Side-chain replacements in a nanobody against a DUF4376 domain-containing protein

The starting design was a nanobody (VHH) modelled against the strands and neighbouring loops of a DUF4376 domain-containing protein. All structures and binding outcomes described here were computed, not measured.

Target sequence: MSEALLPPEILAKADVRHDEYAWRIGDLPEVIEAARARGLRNIGGQLQIRTEDAIGECDWVQIDACQLIPPMLPWEAQVEMAANVALQDLQLLKAEFDFAREIKEAFPEPVERLIAAGGKIEDAIWFVWYADTQADA

Starting nanobody: EVQLVESGGGVVQPGRSLRLSCAASGFNFYKRRMHWVRQAPGKGLEWIGNIRFSDYTKYNPSLKSLVTISRDDSTNTLYLQMNSLRAEDTAIYYCAREIFFEKGGGGFKYWGKGTLVTVSS

A model of the two together, with the target as the first chain:
């Protein structure tokens, strides 16, 4: 929804399927900062496998940047806190999980097809991400 | 063990409303991404929508004006409110977790036994 308000250079890096925007893990800090700079509140996201022929949810690998943010805070404070939580939780998540392993264990057949077609598992690692405006909150 | 149990189905007249419930157990329900899907007689699965953390919802565009998904994390319950029901809304309704789509088809890792809704004069 509000992800379409992100800068064009950020949107150019997204994989968009079924109106859900996903980025490479390494691009997420830039996405989070771009949302902050535009006054968007980072909500969070989850790990997905995305290949040419499959999309699968890894919802046990997720970030909820808004869970502990008091809703009575001014919007600008919520935007700042959500971005800080999102960046911190991303680092913790990367330390906790081997994303390639999680995807391979959960979705072995799509991974096997990707590798058989000459691809790499890293190409299938995506993180869907959500942000909102005050009007939408 | 993950359990999803739908309830609230039955026979209703066209134009009426109905609220379905899904009782969840065996996992941490708090803010988990949950889906509603349905299957009409002789048809494939149709995704209705989902609800995510921060209660953010997304709906199938063809059903968006007719349905509302909500949740109560204190009772581990997912809800589907359906309004202005039509005969074509007759289906088995399922709550589900962990969507997976492949080319030519899709499904869910965990889903309930379903609850039947029949819209009939």
């Amino acid at each position: 929804m509000s992800e379409a308000l992100l800068p064009p250079e950020i949107l150019a890096k997204a994989d968009v399927r079924h109106d859900e925007y996903a980025w490479r893990i390494g691009d997420l800090p830039e996405v989070i900062e771009a949302a902050r700079a535009r006054g968007l509140r980072n909500i969070g996201g989850q790990l997905q496998i995305r290949t040419e022929d499959a999309i699968g949810e890894c919802d046990w690998v997720q970030i909820d940047a808004c869970q502990l943010i008091p809703p009575m805070l001014p919007w600008e404070a919520q935007v700042e806190m959500a971005a800080n939580v999102a960046l911190q939780d991303l680092q913790l998540l990367k330390a906790e999980f081997d994303f390639a392993r999680e995807i391979k264990e959960a979705f072995p057949e799509p991974v096997e097809r990707l590798i058989a077609a000459g691809g790499k598992i890293e190409d299938a690692i995506w993180f869907v991400w959500y942000a909102d405006t005050q009007a939408d909150a | 063990e993950v359990q999803l149990v739908e309830s609230g189905g039955g026979v209703v007249q066209p134009g009426r409303s109905l609220r379905l419930s899904c009782a969840a157990s065996g996992f941490n329900f708090y803010k988990r991404r949950m889906h509603w899907v349905r299957q009409a007689p002789g048809k494939g699965l149709e995704w209705i929508g989902n609800i995510r953390f921060s209660d953010y919802t997304k709906y199938n565009p063809s059903l968006k004006s007719l349905v509302t998904i909500s949740r109560d994390d204190s009772t581990n319950t997912l809800y589907l409110q359906m309004n202005s029901l039509r005969a074509e809304d007759t289906a088995i309704y399922y709550c589900a977790r962990e969507i997976f789509f492949e080319k030519g088809g899709g499904g869910f890792k965990y889903w309930g036994k379903g609850t039947l809704v029949t819209v009939s004069s």

Numbering is sequential along each chain, not by an antibody scheme. In CDR3, I99, F101 and K103 paired backbone to backbone with target E57, I55 and D53, while the binder's F100 rested on target F107 and P110. CDR1 faced the acidic target residues E20, E57 and D59, and CDR2 covered target I43 to G45 and Y130. Each trial modified the best design so far, called the template.

Trial 1 made F53T+Y56V+K58S in CDR2. F53 had lain against target I43, G44, G45 and D64, Y56 had no stable contact, and K58 grazed target H18 to E20. The result was a predicted loss, and the template stayed. No reliable pose emerged to explain it.

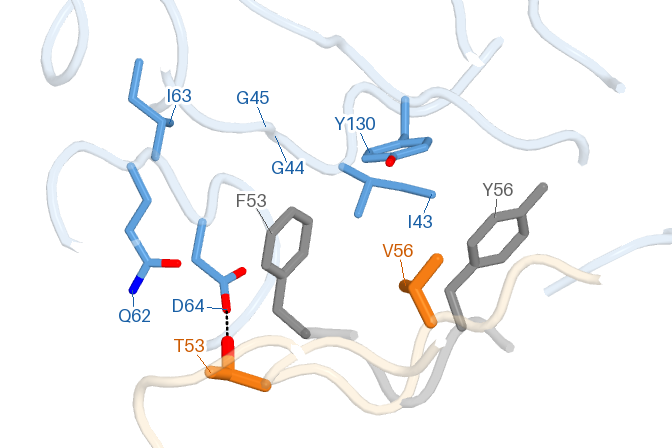
F53T+Y56V near target I43, G45 and D64, with old side chains gray, new ones orange and target residues blue. In every panel, a dashed line is a polar contact in that particular model; the text follows the consensus of the predictions, so the two can differ.

Trial 2, F53Y+Y56F+F100I, changed the same two CDR2 aromatics and the ring lying on target F107 and P110. The variant was expected to be a weaker binder and was dropped. Its placement was uncertain, and no single replacement could be blamed.

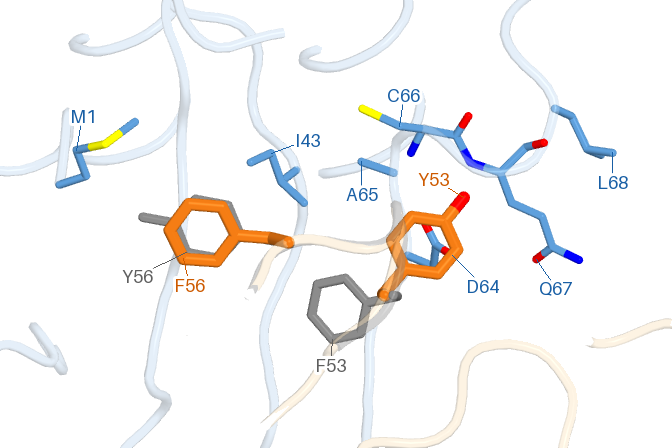
F53Y+Y56F laid onto the template's pose, near target I43, D64 and Q67.

Trial 3 made Y30N+R32Y in CDR1, where Y30 brushed target Q67 and R32 formed a salt bridge with target D59. Predicted binding was about the same, so the template remained. N30 found no lasting partner, while Y32 lay against target D59 and W60, perhaps offsetting the lost charge pair.

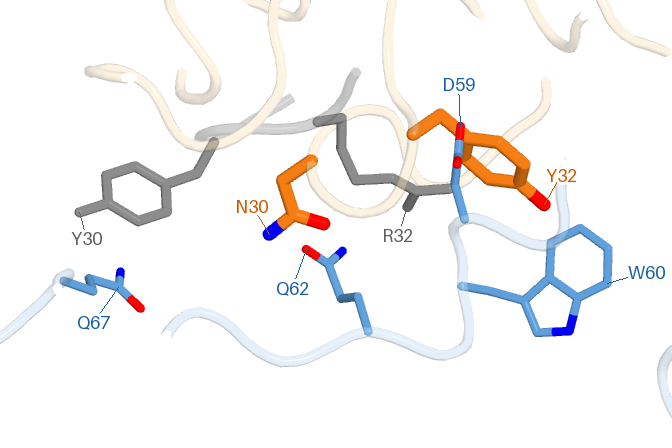
Y30N+R32Y with target D59, W60, Q62 and Q67.

Trial 4, R32E, reversed the charge of the arginine paired with target D59. This gave a predicted loss and was discarded. The complex could not be modelled with confidence, but repulsion between carboxylates was a plausible cause, one that the neutral tyrosine would have escaped.

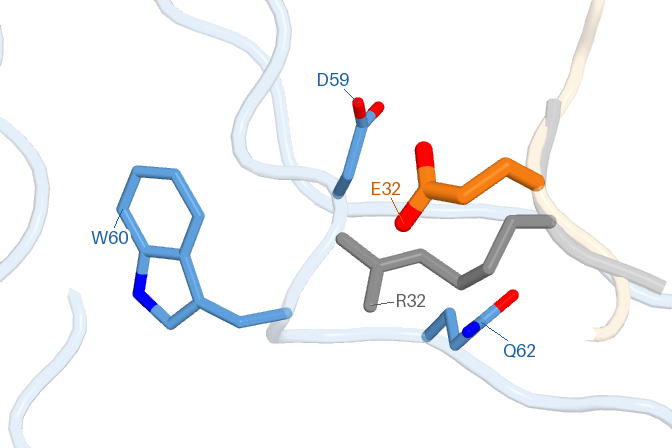
R32E with target D59, W60 and Q62.

Trial 5, R33K, replaced a CDR1 arginine that bridged target E20 and E57 and hydrogen-bonded to target Y130. The variant was expected to be a stronger binder and became the template. Lysine kept those interactions and added a hydrogen bond to target Q46, suggesting that its compact charged group fitted this polar site better.

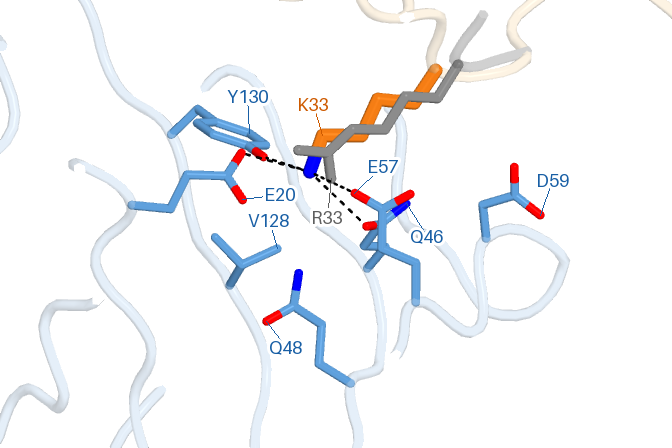
R33K with target E20, Q46, E57 and Y130.

Trial 6 made Y30R+R52W. In the template, Y30 hydrogen-bonded to target Q67, and R52 in CDR2 leaned on target Y130. A large predicted gain followed, and both replacements were kept. R30 hardly reached target Q67, whereas W52 spread over target G45, Q46, Q62 and Y130. A broad indole suits the flat surface over a glycine, although the tryptophan was not tested alone.

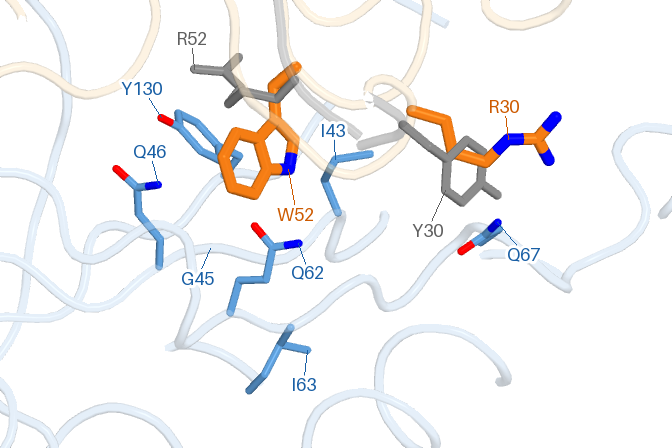
Y30R+R52W with target G45, Q46, Q62, Q67 and Y130.

Trial 7, I99H, altered the CDR3 residue that packed against target E57 and paired with its backbone. It produced a predicted loss and was not retained. Histidine made the same contacts, but the binder's E98 lost packing on target E57 and D59, as did its F101 on target I55. The polar ring may have unsettled the loop.

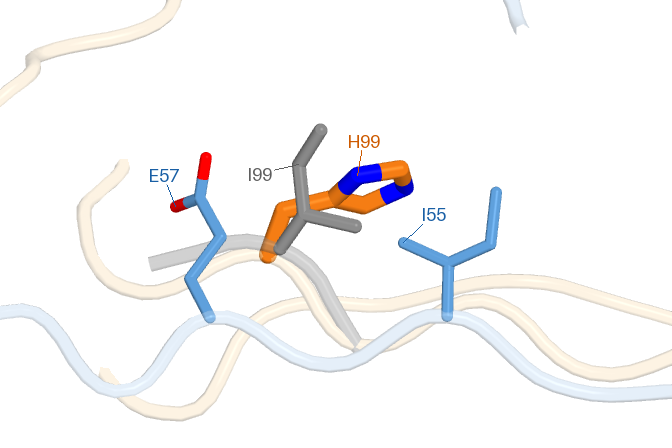
I99H with target I55 and E57.

Trial 8, F100D, put an acid in place of the ring on target F107 and P110. The variant was expected to be a much weaker binder and was set aside. D100 only skimmed target I55, and the backbone pairing of binder I99 with target E57 disappeared. A charge was probably costly beside this nonpolar patch.

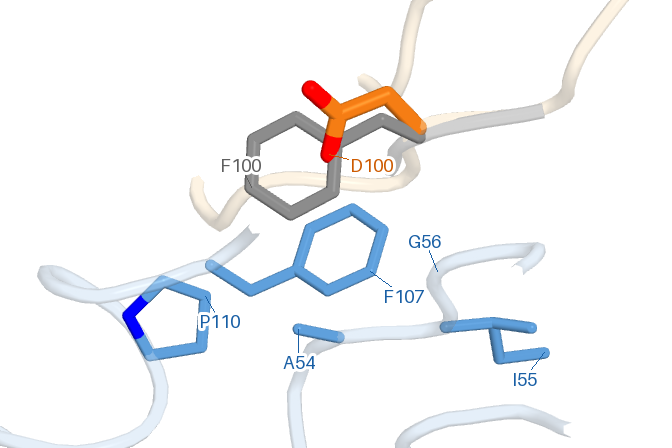
F100D with target I55, F107 and P110.

Trial 9, R32Y+F100L, changed the arginine paired with target D59 and the ring on target F107 and P110. The outcome was a predicted loss, leaving the template in place. Y32 touched target D59 without a salt bridge, and L100 reached target F107 but not P110. The binder's R97 also lost its bridge to target D59, so either site could have contributed.

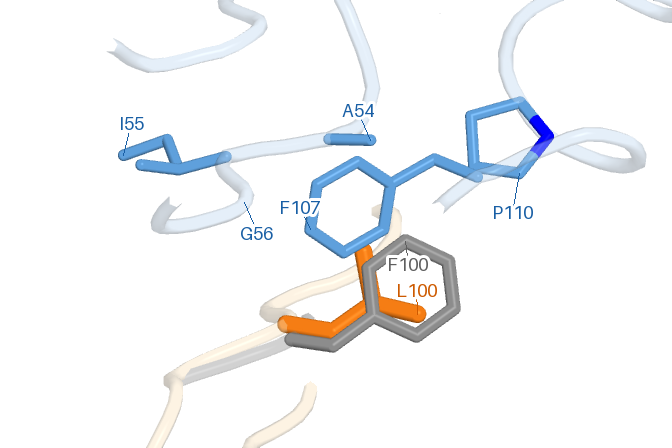
F100L with target F107 and P110.

Trial 10, F53L, replaced a CDR2 ring then resting on target I43 and D64. It brought a predicted gain and was carried forward. Leucine retained only the packing on target D64, while neighbouring W52 gave up target Q46 for contact with G44 and a hydrogen bond to Q62. The smaller residue may have let the tryptophan settle differently, though binder Y56 also lost hydrogen bonds.

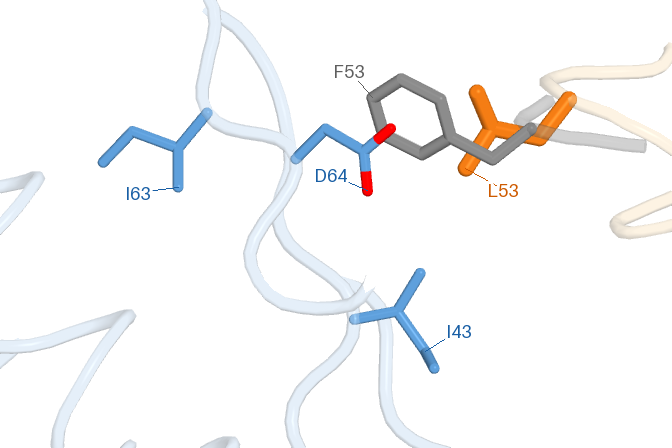
F53L with target I43, I63 and D64.

Trial 11 made E98G+I99L+F101E in CDR3. E98 had pressed against target E57 and D59, I99 paired with target E57, and F101 lay on target H18 and I55. The variant was expected to be a stronger binder and became the template. G98 made little contact, L99 added packing on target I55, and E101 hydrogen-bonded to target H18. Backbone pairing survived, although binder R32 lost its salt bridge. Removing an acid beside target D59 plausibly eased repulsion, but the three effects were not separated.

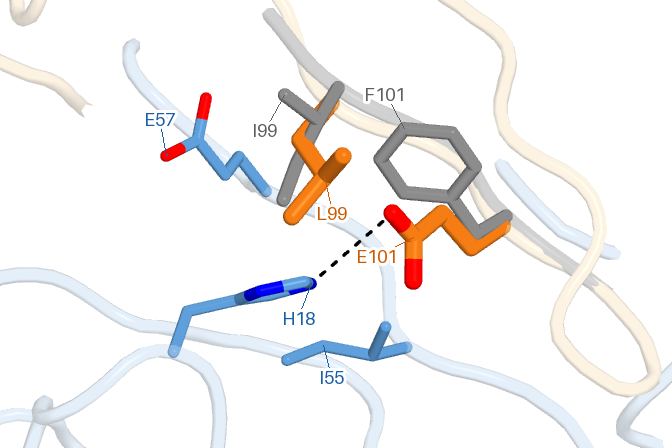
I99L+F101E with target H18, I55 and E57.

Trial 12 made W52F+L99I+F100I. W52 had covered target I43 to G45 and Y130, L99 touched target I55 and E57, and F100 met target F107 and P110. The combination was dropped after a predicted loss. F52 no longer packed on target I43 or G44, I99 lost target I55, and I100 lost target P110. Thinner packing across these sites was the likely cause.

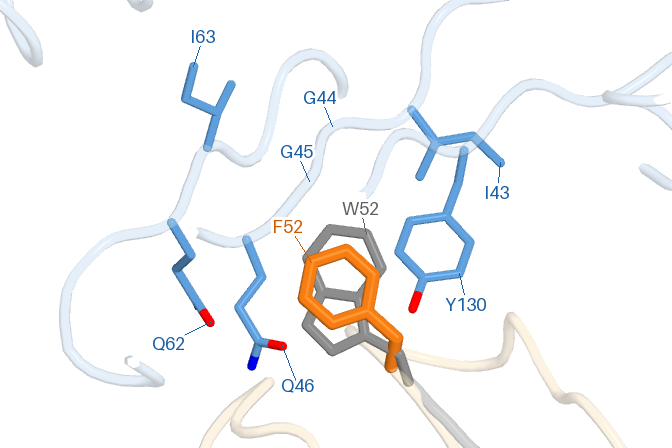
W52F with target I43, G44, G45 and Y130.

Trial 13, F100S, exchanged the ring on target F107 and P110 for a small polar group. Predicted binding was essentially unchanged, and the template kept phenylalanine. Serine only brushed target I55, G56 and F107. The ring thus appeared dispensable in this template, suggesting that the earlier aspartate had suffered more from its charge than from lost packing.

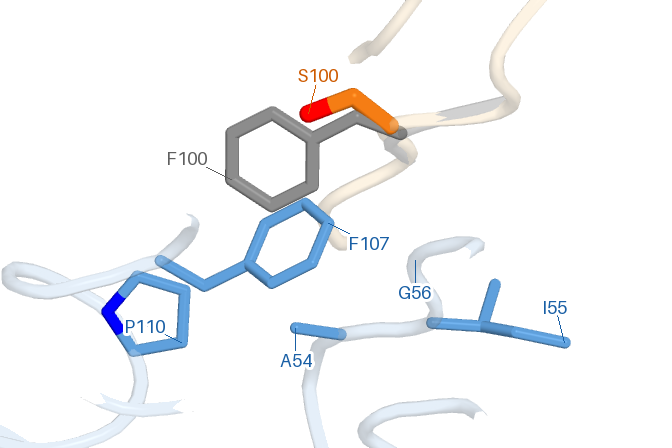
F100S with target I55, G56, F107 and P110.

Trial 14, K33Y+R97K, changed the lysine bridging target E20 and E57 and the CDR3 arginine bridging target D59. The variant was expected to be a weaker binder and was not kept. Y33 lay against target Q46, E57, D59 and Y130, and K97 scarcely reached target D59. Both positions lost their salt bridges, for which the added packing apparently could not compensate.

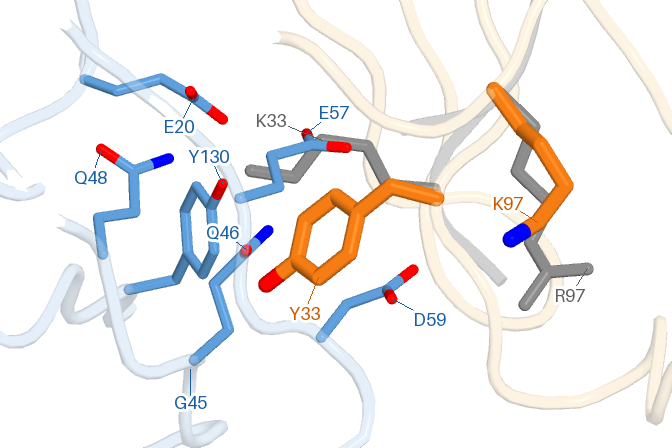
K33Y+R97K with target E20, Q46, E57, D59 and Y130.

Trial 15 made S54A+Y56R in CDR2. S54 had no consistent partner, while Y56 touched target M1, I43 and Y130 and hydrogen-bonded to target D132. The pair yielded a predicted gain and was adopted. A54 packed against target I43. R56 stayed on target I43 and Y130, formed a salt bridge with target E3 and hydrogen-bonded to the backbone of target A131. Both nonpolar contact and charge pairing may have helped.

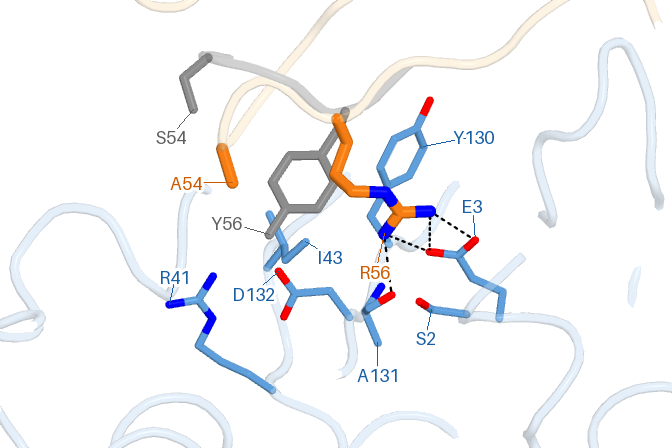
S54A+Y56R with target E3, I43, Y130, A131 and D132.

Trial 16, H35W, enlarged a CDR1 residue that hydrogen-bonded to target E57. There was no clear predicted gain or loss, and histidine stayed. Tryptophan preserved the bond and packed against target H18 and E57, while binder K31 lost its hydrogen bond to target Q67. These changes may have cancelled out.

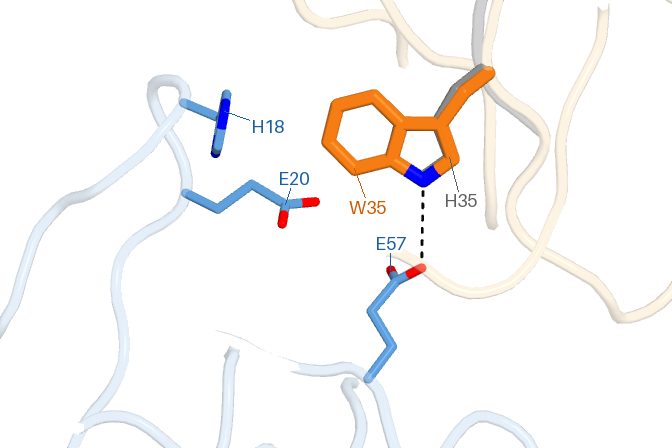
H35W with target H18, E20 and E57.

The best design overall came from trial 15 and carried Y30R+R33K+R52W+F53L+S54A+Y56R+E98G+I99L+F101E. It was expected to be a much stronger binder than the starting nanobody, and its interface was modelled with confidence.

Final nanobody: EVQLVESGGGVVQPGRSLRLSCAASGFNFRKRKMHWVRQAPGKGLEWIGNIWLADRTKYNPSLKSLVTISRDDSTNTLYLQMNSLRAEDTAIYYCARGLFEEKGGGGFKYWGKGTLVTVSS

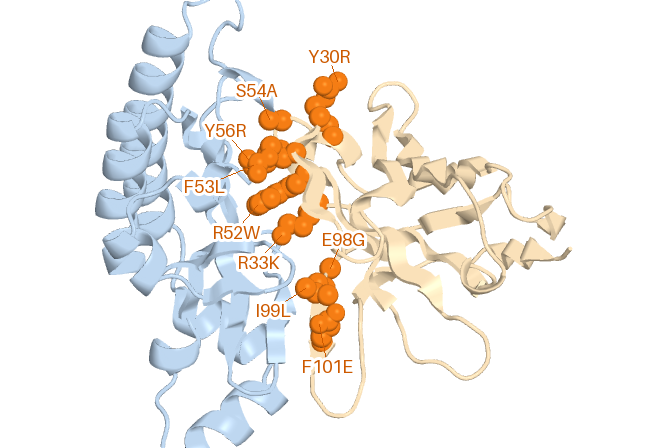
The final complex, with the target pale blue, the binder pale orange and side chains that differ from the start as orange spheres.

Against this target, the predictions favor a CDR3 whose backbone at positions 99, 101 and 103 pairs with target E57, I55 and D53, supported by positive charges facing the target's acids. Lysine is preferred at binder position 33, between target E20 and E57. The best design also set R97 against target D59, and R56 and K58 against target E3. In CDR2, the predictions favor a broad aromatic at 52 over target G45 and Y130, with leucine at 53 and alanine at 54 beside target I43. Support for the binder's W52, A54, R56, G98, L99 and E101 comes only from combined replacements.

Binder position 35 tolerated a larger ring, and position 100 a small neutral residue. The predictions argue against acids at binder positions 32 and 100, histidine at 99, and giving up the salt bridges at 33 and 97 together.